Researcher: The target is ribonuclease VapC from an unclassified Sphingopyxis: MTTVLDASAILALLLDETGSNIVLDQLADAHLSTVNMSEAIAKLAERGIGTGQVRRQIERLELHIHDFDADQAERAAALRPLTKPFGLSLGDRACLALAQRLGVPVLTSDRRMADAAPAADLQIDTIR

The starting antibody Fv, numbered sequentially along each chain, is: VH: QVQLQQSGAELVRPGTSVKVSCKASGYRFSVASMEWIKQRPGQGLEWIGVIRHLFDIINYNEKFRVKATLTADKSSSTAYMQLSSLTSDDSAVYFCARGVLDYWGQGTLVTVSA VL: DIVMTQAAPSVPVTPGESVSISCRSSKSLIYEDGDIEEFWFLQRPGQSPQVLIYRASNRYSGVPDRFSGSGSGTAFTLRISRVEAEDVGVYYCMQRVEQPLTFGSGTRLEIK

Folding the sequences together gives this model.
Amino acid sequence: MTTVLDASAILALLLDETGSNIVLDQLADAHLSTVNMSEAIAKLAERGIGTGQVRRQIERLELHIHDFDADQAERAAALRPLTKPFGLSLGDRACLALAQRLGVPVLTSDRRMADAAPAADLQIDTIR
Amino acid sequence: QVQLQQSGAELVRPGTSVKVSCKASGYRFSVASMEWIKQRPGQGLEWIGVIRHLFDIINYNEKFRVKATLTADKSSSTAYMQLSSLTSDDSAVYFCARGVLDYWGQGTLVTVSA
Amino acid sequence: DIVMTQAAPSVPVTPGESVSISCRSSKSLIYEDGDIEEFWFLQRPGQSPQVLIYRASNRYSGVPDRFSGSGSGTAFTLRISRVEAEDVGVYYCMQRVEQPLTFGSGTRLEIK
């Protein structure tokens, strides 16, 4: 099944958190924005793991990694009014913008993102 | 479908070693962690340790730190547990399980007999 | 180590009735972000354990809705409604808050 992962979903794999096996079972056609990749690297760097090491582990997952270009930036900006009541960050909106472009569901552990699904007109599934 | 196939029963003598294998299929072995669990008759379940393939980290229950050695061969998608200096207390069924314990192997009976 | 206590070693039940199995932990199983890292497993005779409940109250995929988990902190309950013959086995609770992972001693469900 084709999906877009947000930062929390990929972090579940990297940190061996509850729900990681749901993400694992969908990795074959999983997509990730470079914005969410940056968030995941930063989070593990705060825990003392070198950024190069985190990047190498993400690359070993063999995800479809997408640059956050100007078109995606415009899509993410357009989502802000719709998602502001749910408190979604720029990183969250980058994830949703990628999912919109690909026409596929999002996987997340963030209930705020799942709650925004009707407003964003997207399918958003939680991993836990 | 996820499957964990363990090696067959072992009858071994005290003071020797044994190596139990757990071959995984149906998922990306190198990404998921592998847990090992001991079950003696009437003793319930004991966690031996975990090997986290993604980061090459192994954590042991202190009780098993000298007894057990966890390894893996990513090219064959096979995890191994070696038990050393066997005594009758090591007689048990040993399970492998995928991380978060959602899929378990069928178990390997190890019998240590003089 | 966190001790998981299942006070009842066995519970008899008549098919079609409901049963509850209790588990207590020596330490709160609420993780830093409010997640509860408590699990339930069933081991049928001659089989490997299988997961029933994760995070105290969530049924694993394919588990019938007659199984339900509840509880928080240090006290947890697995409830089985409309018990069937295939439910016979040993039920274990487990915690994943800290290593080593620890299991309860098990509660055997017996058909009477």
């Amino acid at each position: 099944m084709t999906t877009v992962l947000d930062a929390s979903a990929i972090l579940a794999l990297l940190l061996d958190e509850t729900g990681s096996n749901i993400v694992l079972d969908q990795l074959a056609d999983a997509h990730l924005s470079t914005v969410n990749m940056s968030e995941a690297i930063a989070k593990l760097a705060e825990r003392g793991i070198g950024t190069g090491q985190v990047r190498r582990q993400i690359e070993r997952l063999e995800l479809h990694i997408h640059d956050f270009d100007a078109d995606q930036a415009e899509r993410a900006a357009a989502l802000r009014p719709l998602t502001k009541p749910f408190g979604l960050s720029l990183g969250d909106r980058a994830c949703l913008a990628l999912a919109q472009r690909l026409g596929v569901p999002v996987l997340t552990s963030d209930r705020r993102m799942a709650d925004a699904a009707p407003a964003a007109d997207l399918q958003i599934d939680t991993i836990r | 479908q996820v499957q964990l196939q363990q090696s067959g029963a072992e009858l071994v003598r005290p003071g020797t070693s044994v190596k139990v294998s757990c071959k995984a299929s149906g998922y990306r072995f190198s990404v998921a962690s592998m847990e090992w669990i001991k079950q003696r008759p009437g003793q319930g379940l004991e966690w031996i340790g975990v090997i986290r393939h993604l980061f090459d980290i192994i954590n042991y229950n202190e009780k098993f730190r000298v007894k057990a050695t966890l390894t893996a061969d990513k090219s064959s998608s096979t995890a191994y547990m070696q038990l050393s200096s066997l005594t009758s207390d090591d007689s048990a069924v040993y399970f492998c399980a995928r991380g978060v314990l959602d899929y378990w192997g069928q178990g390997t009976l190890v019998t240590v007999s003089a | 180590d966190i001790v998981m206590t299942q006070a009842a070693p066995s519970v008899p039940v008549t098919p079609g009735e409901s049963v509850s199995i209790s588990c207590r932990s020596s330490k709160s199983l609420i993780y830093e972000d409010g997640d509860i890292e408590e699990f339930w497993f069933l081991q049928r005779p001659g089989q490997s354990p299988q997961v029933l409940i994760y995070r105290a109250s969530n049924r694993y995929s394919g588990v019938p809705d007659r199984f339900s988990g509840s509880g928080s902190g240090t006290a947890f309950t697995l409830r089985i409604s409309r018990v069937e013959a295939e439910d016979v086995g040993v039920y274990y609770c487990m915690q994943r808050v800290e290593q080593p992972l620890t299991f309860g001693s098990g509660t055997r469900l017996e058909i009477k």

Modeller: All structures and binding effects here are computed predictions, not laboratory measurements.

Researcher: The first trial is heavy L54I, in CDR-H2, where the leucine rests against target L14. What happens?

Modeller: The expected effect is about neutral, so the parent stays. Isoleucine only grazes target L14, Q57 and L61. A hydrophobic side chain of the same size seems to be tolerated without adding anything.

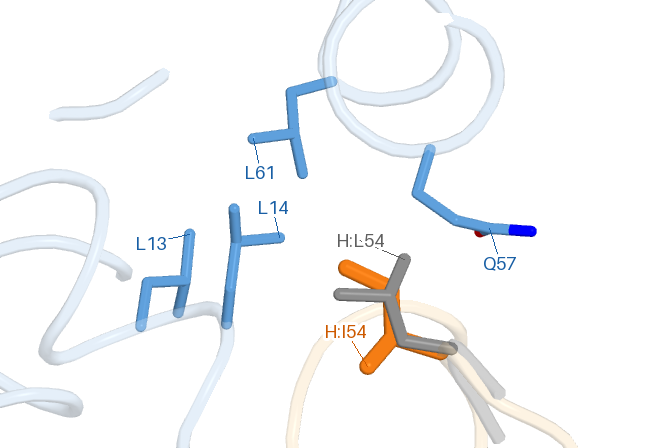
Heavy L54I beside target L13, L14, Q57 and L61, with the old side chain gray, the new one orange and target residues blue. These views use one predicted model apiece and draw its polar contacts as dashes; the text counts only contacts that most of the models share.

Researcher: What about heavy R52E/F55Y, also in CDR-H2? R52 hydrogen-bonds to the backbone of target L14 and lies against L15, while F55 touches L14 and Q57.

Modeller: The pair is expected to hurt, and it yields no reliable binding pose. Glutamate cannot donate arginine's hydrogen bond and would bring negative charge near target D16. That may be the cause, but tyrosine's part cannot be separated out.

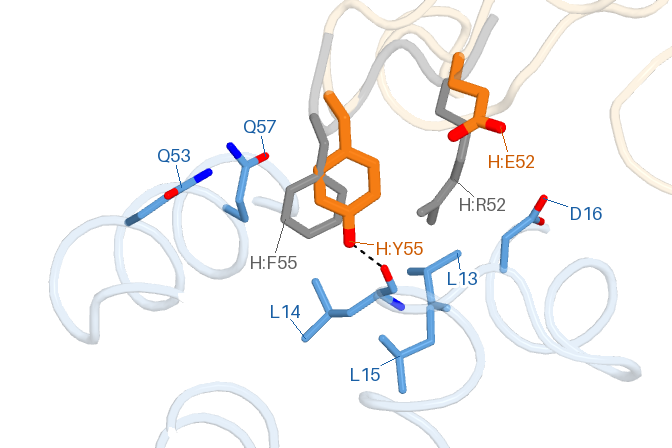
Heavy R52E/F55Y with target L13, L14, L15, D16, Q53 and Q57.

Researcher: Heavy R52K/V100P changes that same arginine along with a CDR-H3 valine that sits against target N21.

Modeller: This is expected to hurt, leaving the antibody's placement uncertain. Lysine keeps the charge but lacks arginine's reach and its flat hydrogen-bonding group, while proline constrains the loop backbone. Either could be responsible.

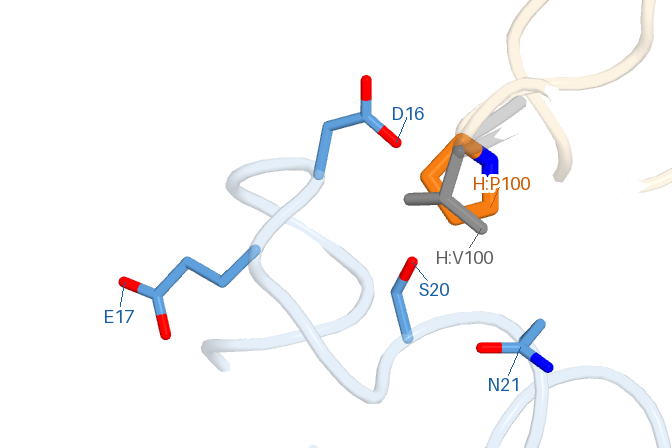
Heavy V100P with target D16, E17, S20 and N21.

Researcher: How does heavy L54Y fare, replacing the leucine that contacts target L14?

Modeller: Tyrosine is expected to hurt, and no dependable complex emerges. Since isoleucine is tolerated, the likely problem is fitting a larger, hydroxyl-bearing ring where a compact aliphatic group sits.

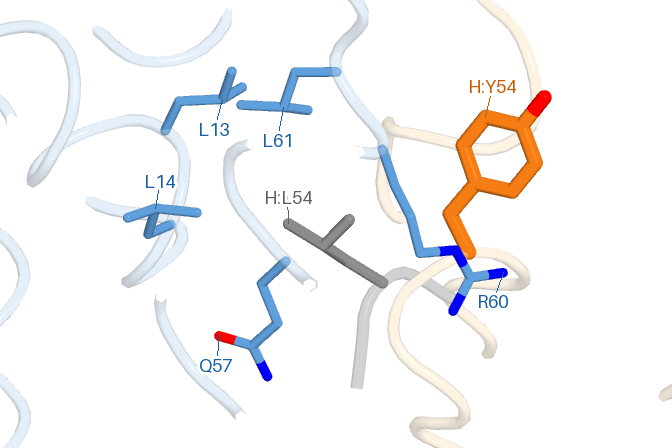
Heavy L54Y among target L13, L14, Q57, R60 and L61.

Researcher: Next is heavy D102N in CDR-H3. The aspartate lies against target N21 and hydrogen-bonds to it.

Modeller: The substitution is expected to hurt, with the pose becoming unreliable. Asparagine has nearly the same shape and can also form hydrogen bonds, so the contacts alone don't explain it. Perhaps the carboxylate is a better acceptor for N21, or its charge helps organize the loop.

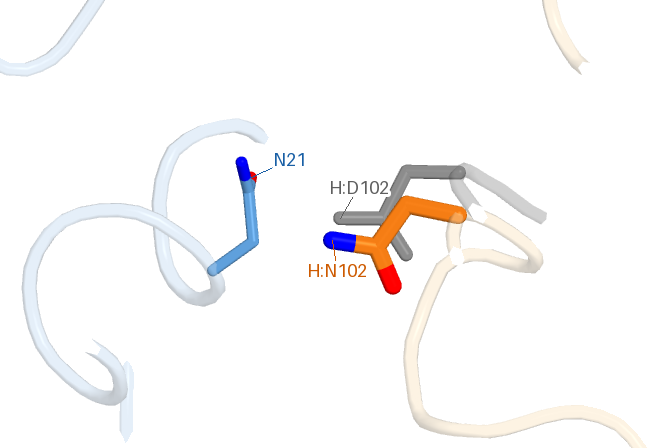
Heavy D102N next to target N21.

Researcher: Now heavy R28W/R98T/G99Q. In CDR-H1, R28 hydrogen-bonds to the backbone of target R60 and L61 and rests on L61. In CDR-H3, R98 touches target L24 and forms a salt bridge with D25, while G99 has no lasting contact.

Modeller: Together they are expected to hurt, and the parent is kept. The variant has no trustworthy pose. Removing two arginines plausibly strips away polar anchors on separate parts of the target, though no single substitution can be blamed.

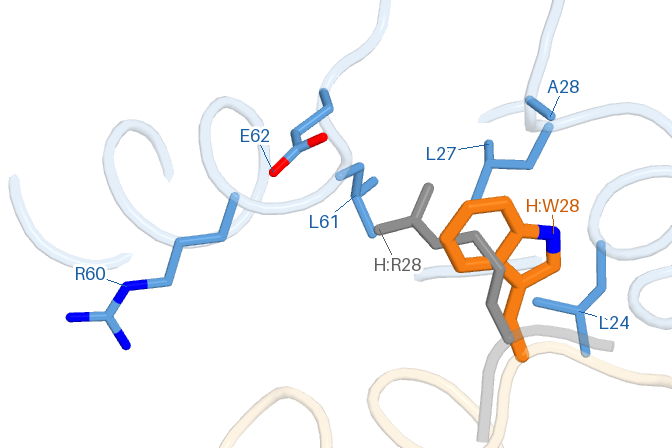
Heavy R28W with target L24, L27, A28, R60, L61 and E62.

Researcher: And heavy R52S alone, at the arginine that meets target L14 and L15?

Modeller: By itself it is expected to hurt, and the antibody finds no convincing placement. Serine is probably too short to reach the L14 backbone. With glutamate and lysine also appearing in poorer variants, the position seems to need arginine's combination of length, charge and hydrogen-bond donors.

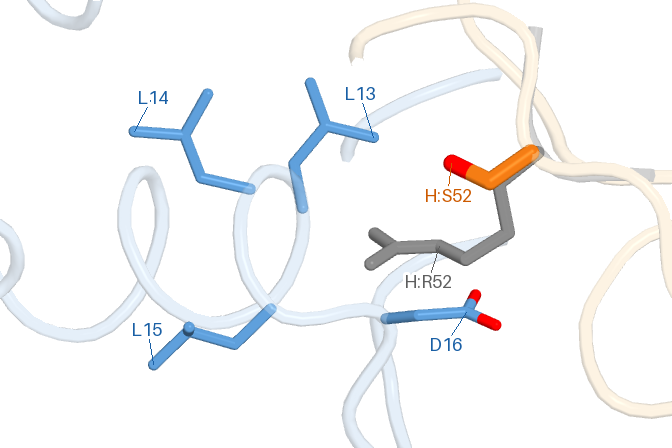
Heavy R52S near target L13, L14, L15 and D16.

Researcher: What does heavy F55W do? The phenylalanine sits against target L14 and Q57.

Modeller: It is expected to help, and it becomes the parent. Tryptophan keeps both contacts, reaches target L44, I49 and Q53, and hydrogen-bonds to the L14 backbone. The indole probably fills this largely hydrophobic patch better while offering an NH that phenylalanine lacks. Elsewhere, light Y54 gains contact with target T18, heavy R28 stops resting on L61, and light D35 loses its salt bridge to R128.

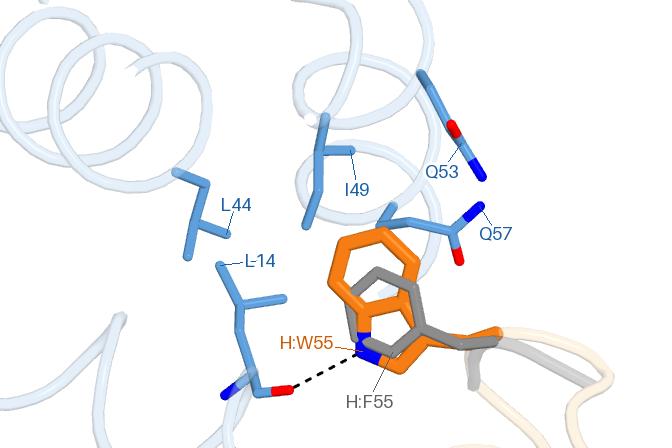
Heavy F55W with target L14, L44, I49, Q53 and Q57.

Researcher: The next trial combines heavy I58V/G99T with light R96Y. Neither heavy residue, in CDR-H2 and CDR-H3 respectively, holds a steady contact. Light R96, in CDR-L3, hydrogen-bonds to the backbone of target D16.

Modeller: The combination is expected to help greatly, and all three are carried forward. Light Y96 keeps the hydrogen bond and lies along target D16, E17 and T18. Heavy T99 now touches D16, while V58 makes no regular contact. Light F39 takes over from light Y54 against T18. Closer coverage of this target loop is the likely benefit, but the credit belongs to the group.

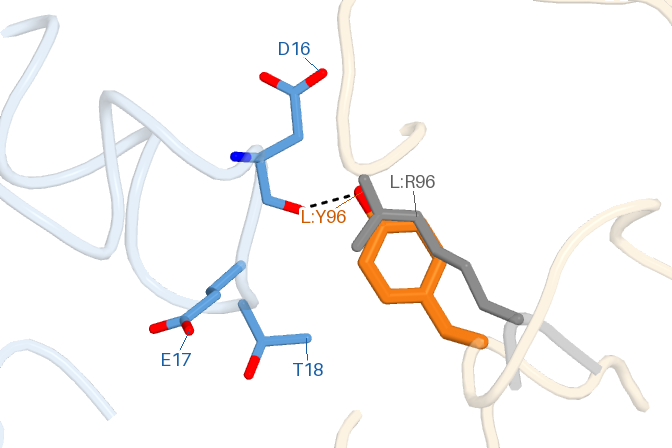
Light R96Y alongside target D16, E17 and T18.

Researcher: Consider heavy W55F with light G34D/Y96K. W55 bonds to the target L14 backbone and covers the patch around it, Y96 lines the D16 to T18 loop, and G34 in CDR-L1 has no stable contact.

Modeller: These are expected to hurt badly, so none is kept. Heavy F55 touches only target L14 and Q57, without the hydrogen bond. Light K96 keeps its bond to the D16 backbone but loses the packing, and light D34 finds no partner. Heavy Y27 also leaves target L24. The reversal at heavy 55 fits its earlier result, and the lost ring at light 96 may add to the cost.

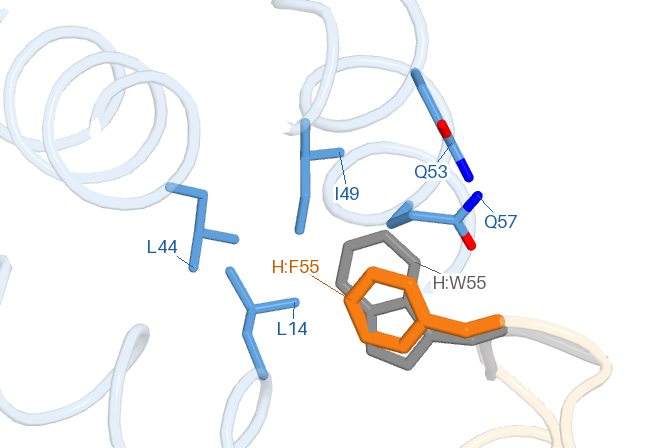
Heavy W55F with target L14, L44, I49, Q53 and Q57.

Researcher: How about heavy A32V/R52A? A32, in CDR-H1, contacts target L24. In this parent, R52 has a salt bridge with target D16 as well as its bond to the L14 backbone.

Modeller: They are expected to hurt severely, and no credible pose remains. Alanine can make neither of arginine's interactions, in keeping with the other replacements there. Valine might also crowd L24, but its own effect is unknown.

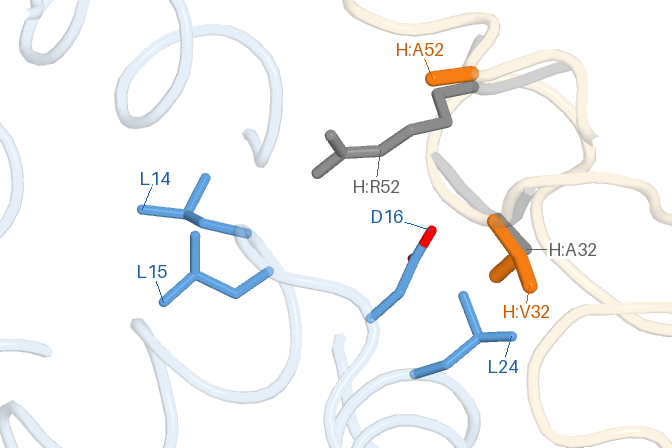
Heavy A32V/R52A laid onto the parent's pose, with target L14, L15, D16 and L24.

Researcher: Then heavy A32P with light Y96L, changing the alanine against target L24 and the tyrosine along D16, E17 and T18?

Modeller: This pair is expected to hurt a great deal. Heavy P32 still touches L24, but light L96 merely brushes T18 and loses the D16 hydrogen bond. Heavy R28 loses its bond to target R60, and heavy R98 its salt bridge to D25. Heavy L54 trades contact with L61 for a backbone bond to Q57, and light Y54 returns to T18. Leucine probably covers the loop poorly, though proline could also be shifting the interface.

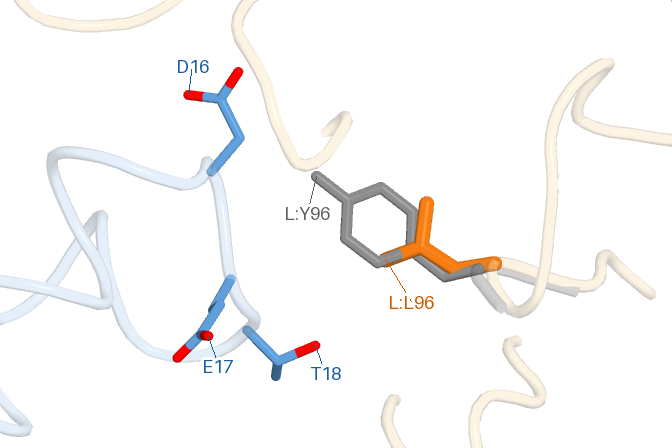
Light Y96L beside target D16, E17 and T18.

Researcher: Next, heavy H53L with light Y60E. H53, in CDR-H2, hydrogen-bonds through its backbone to target R60. Light Y60, in CDR-L2, only skims target N21.

Modeller: The two are expected to help, giving a new parent. Their own contacts don't explain why: heavy L53 hardly meets R60, and light E60 has no steady partner. The gain may be indirect. Heavy L54 now contacts target Q57, heavy R98 rests on N21, and heavy T99 forms a backbone hydrogen bond to N21, although heavy V31 loses target L13, L24 and L27.

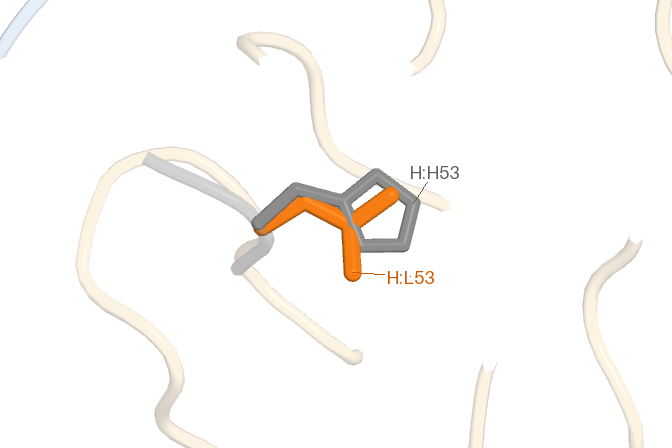
Heavy H53L, with no target residue near enough to be drawn.

Researcher: What of heavy S33D with light Y31M? S33, in CDR-H1, hydrogen-bonds to target D16, and Y31, in CDR-L1, lightly touches E17.

Modeller: They are expected to hurt substantially and are dropped. Heavy D33 puts negative charge beside D16, and heavy E35 now lies close to it too. Heavy R52 loses its D16 salt bridge while gaining a bond to the target L13 backbone. Heavy T99 leaves D16, and heavy V100 replaces R98 against N21. Repulsion is the likeliest cause, though light M31, which holds no contact, may contribute.

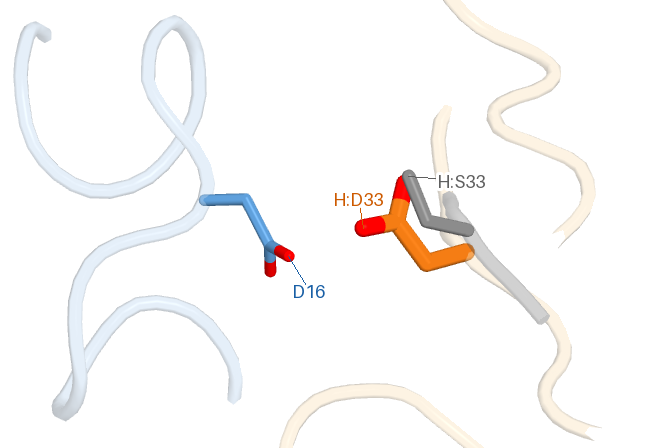
Heavy S33D next to target D16.

Researcher: Which design is best overall?

Modeller: The one carrying heavy H53L/F55W/I58V/G99T and light Y60E/R96Y. It has a confidently modelled interface and is predicted to bind far better than the starting antibody: VH: QVQLQQSGAELVRPGTSVKVSCKASGYRFSVASMEWIKQRPGQGLEWIGVIRLLWDIVNYNEKFRVKATLTADKSSSTAYMQLSSLTSDDSAVYFCARTVLDYWGQGTLVTVSA VL: DIVMTQAAPSVPVTPGESVSISCRSSKSLIYEDGDIEEFWFLQRPGQSPQVLIYRASNRESGVPDRFSGSGSGTAFTLRISRVEAEDVGVYYCMQYVEQPLTFGSGTRLEIK

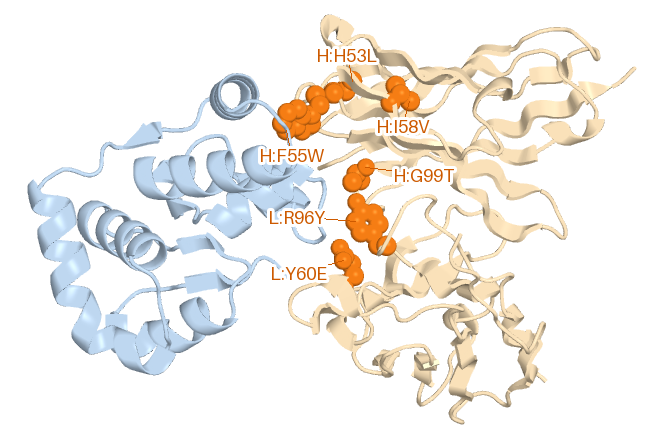
The final complex, with the target pale blue, the antibody pale orange and side chains that differ from the start shown as orange spheres.

Researcher: So what does this target want from a binder?

Modeller: The predictions favor tryptophan at heavy 55, covering target L14, L44, I49 and Q57 and bonding to the L14 backbone, with a compact aliphatic neighbor at heavy 54. Around target D16 they favor arginine at heavy 52 and a small neutral donor such as serine at heavy 33. Light Y96 and heavy T99 cover that same loop, though their support comes only from combined substitutions. Heavy D102 suits target N21. Heavy R28 and R98 also look worth keeping, for the R60 and L61 backbone and for D25 respectively, with the same caveat about combinations.

The predictions argue against replacing heavy R52, adding negative charge beside target D16, putting tyrosine at heavy 54, neutralizing heavy D102, or giving up the aromatic coverage at heavy 55 and light 96.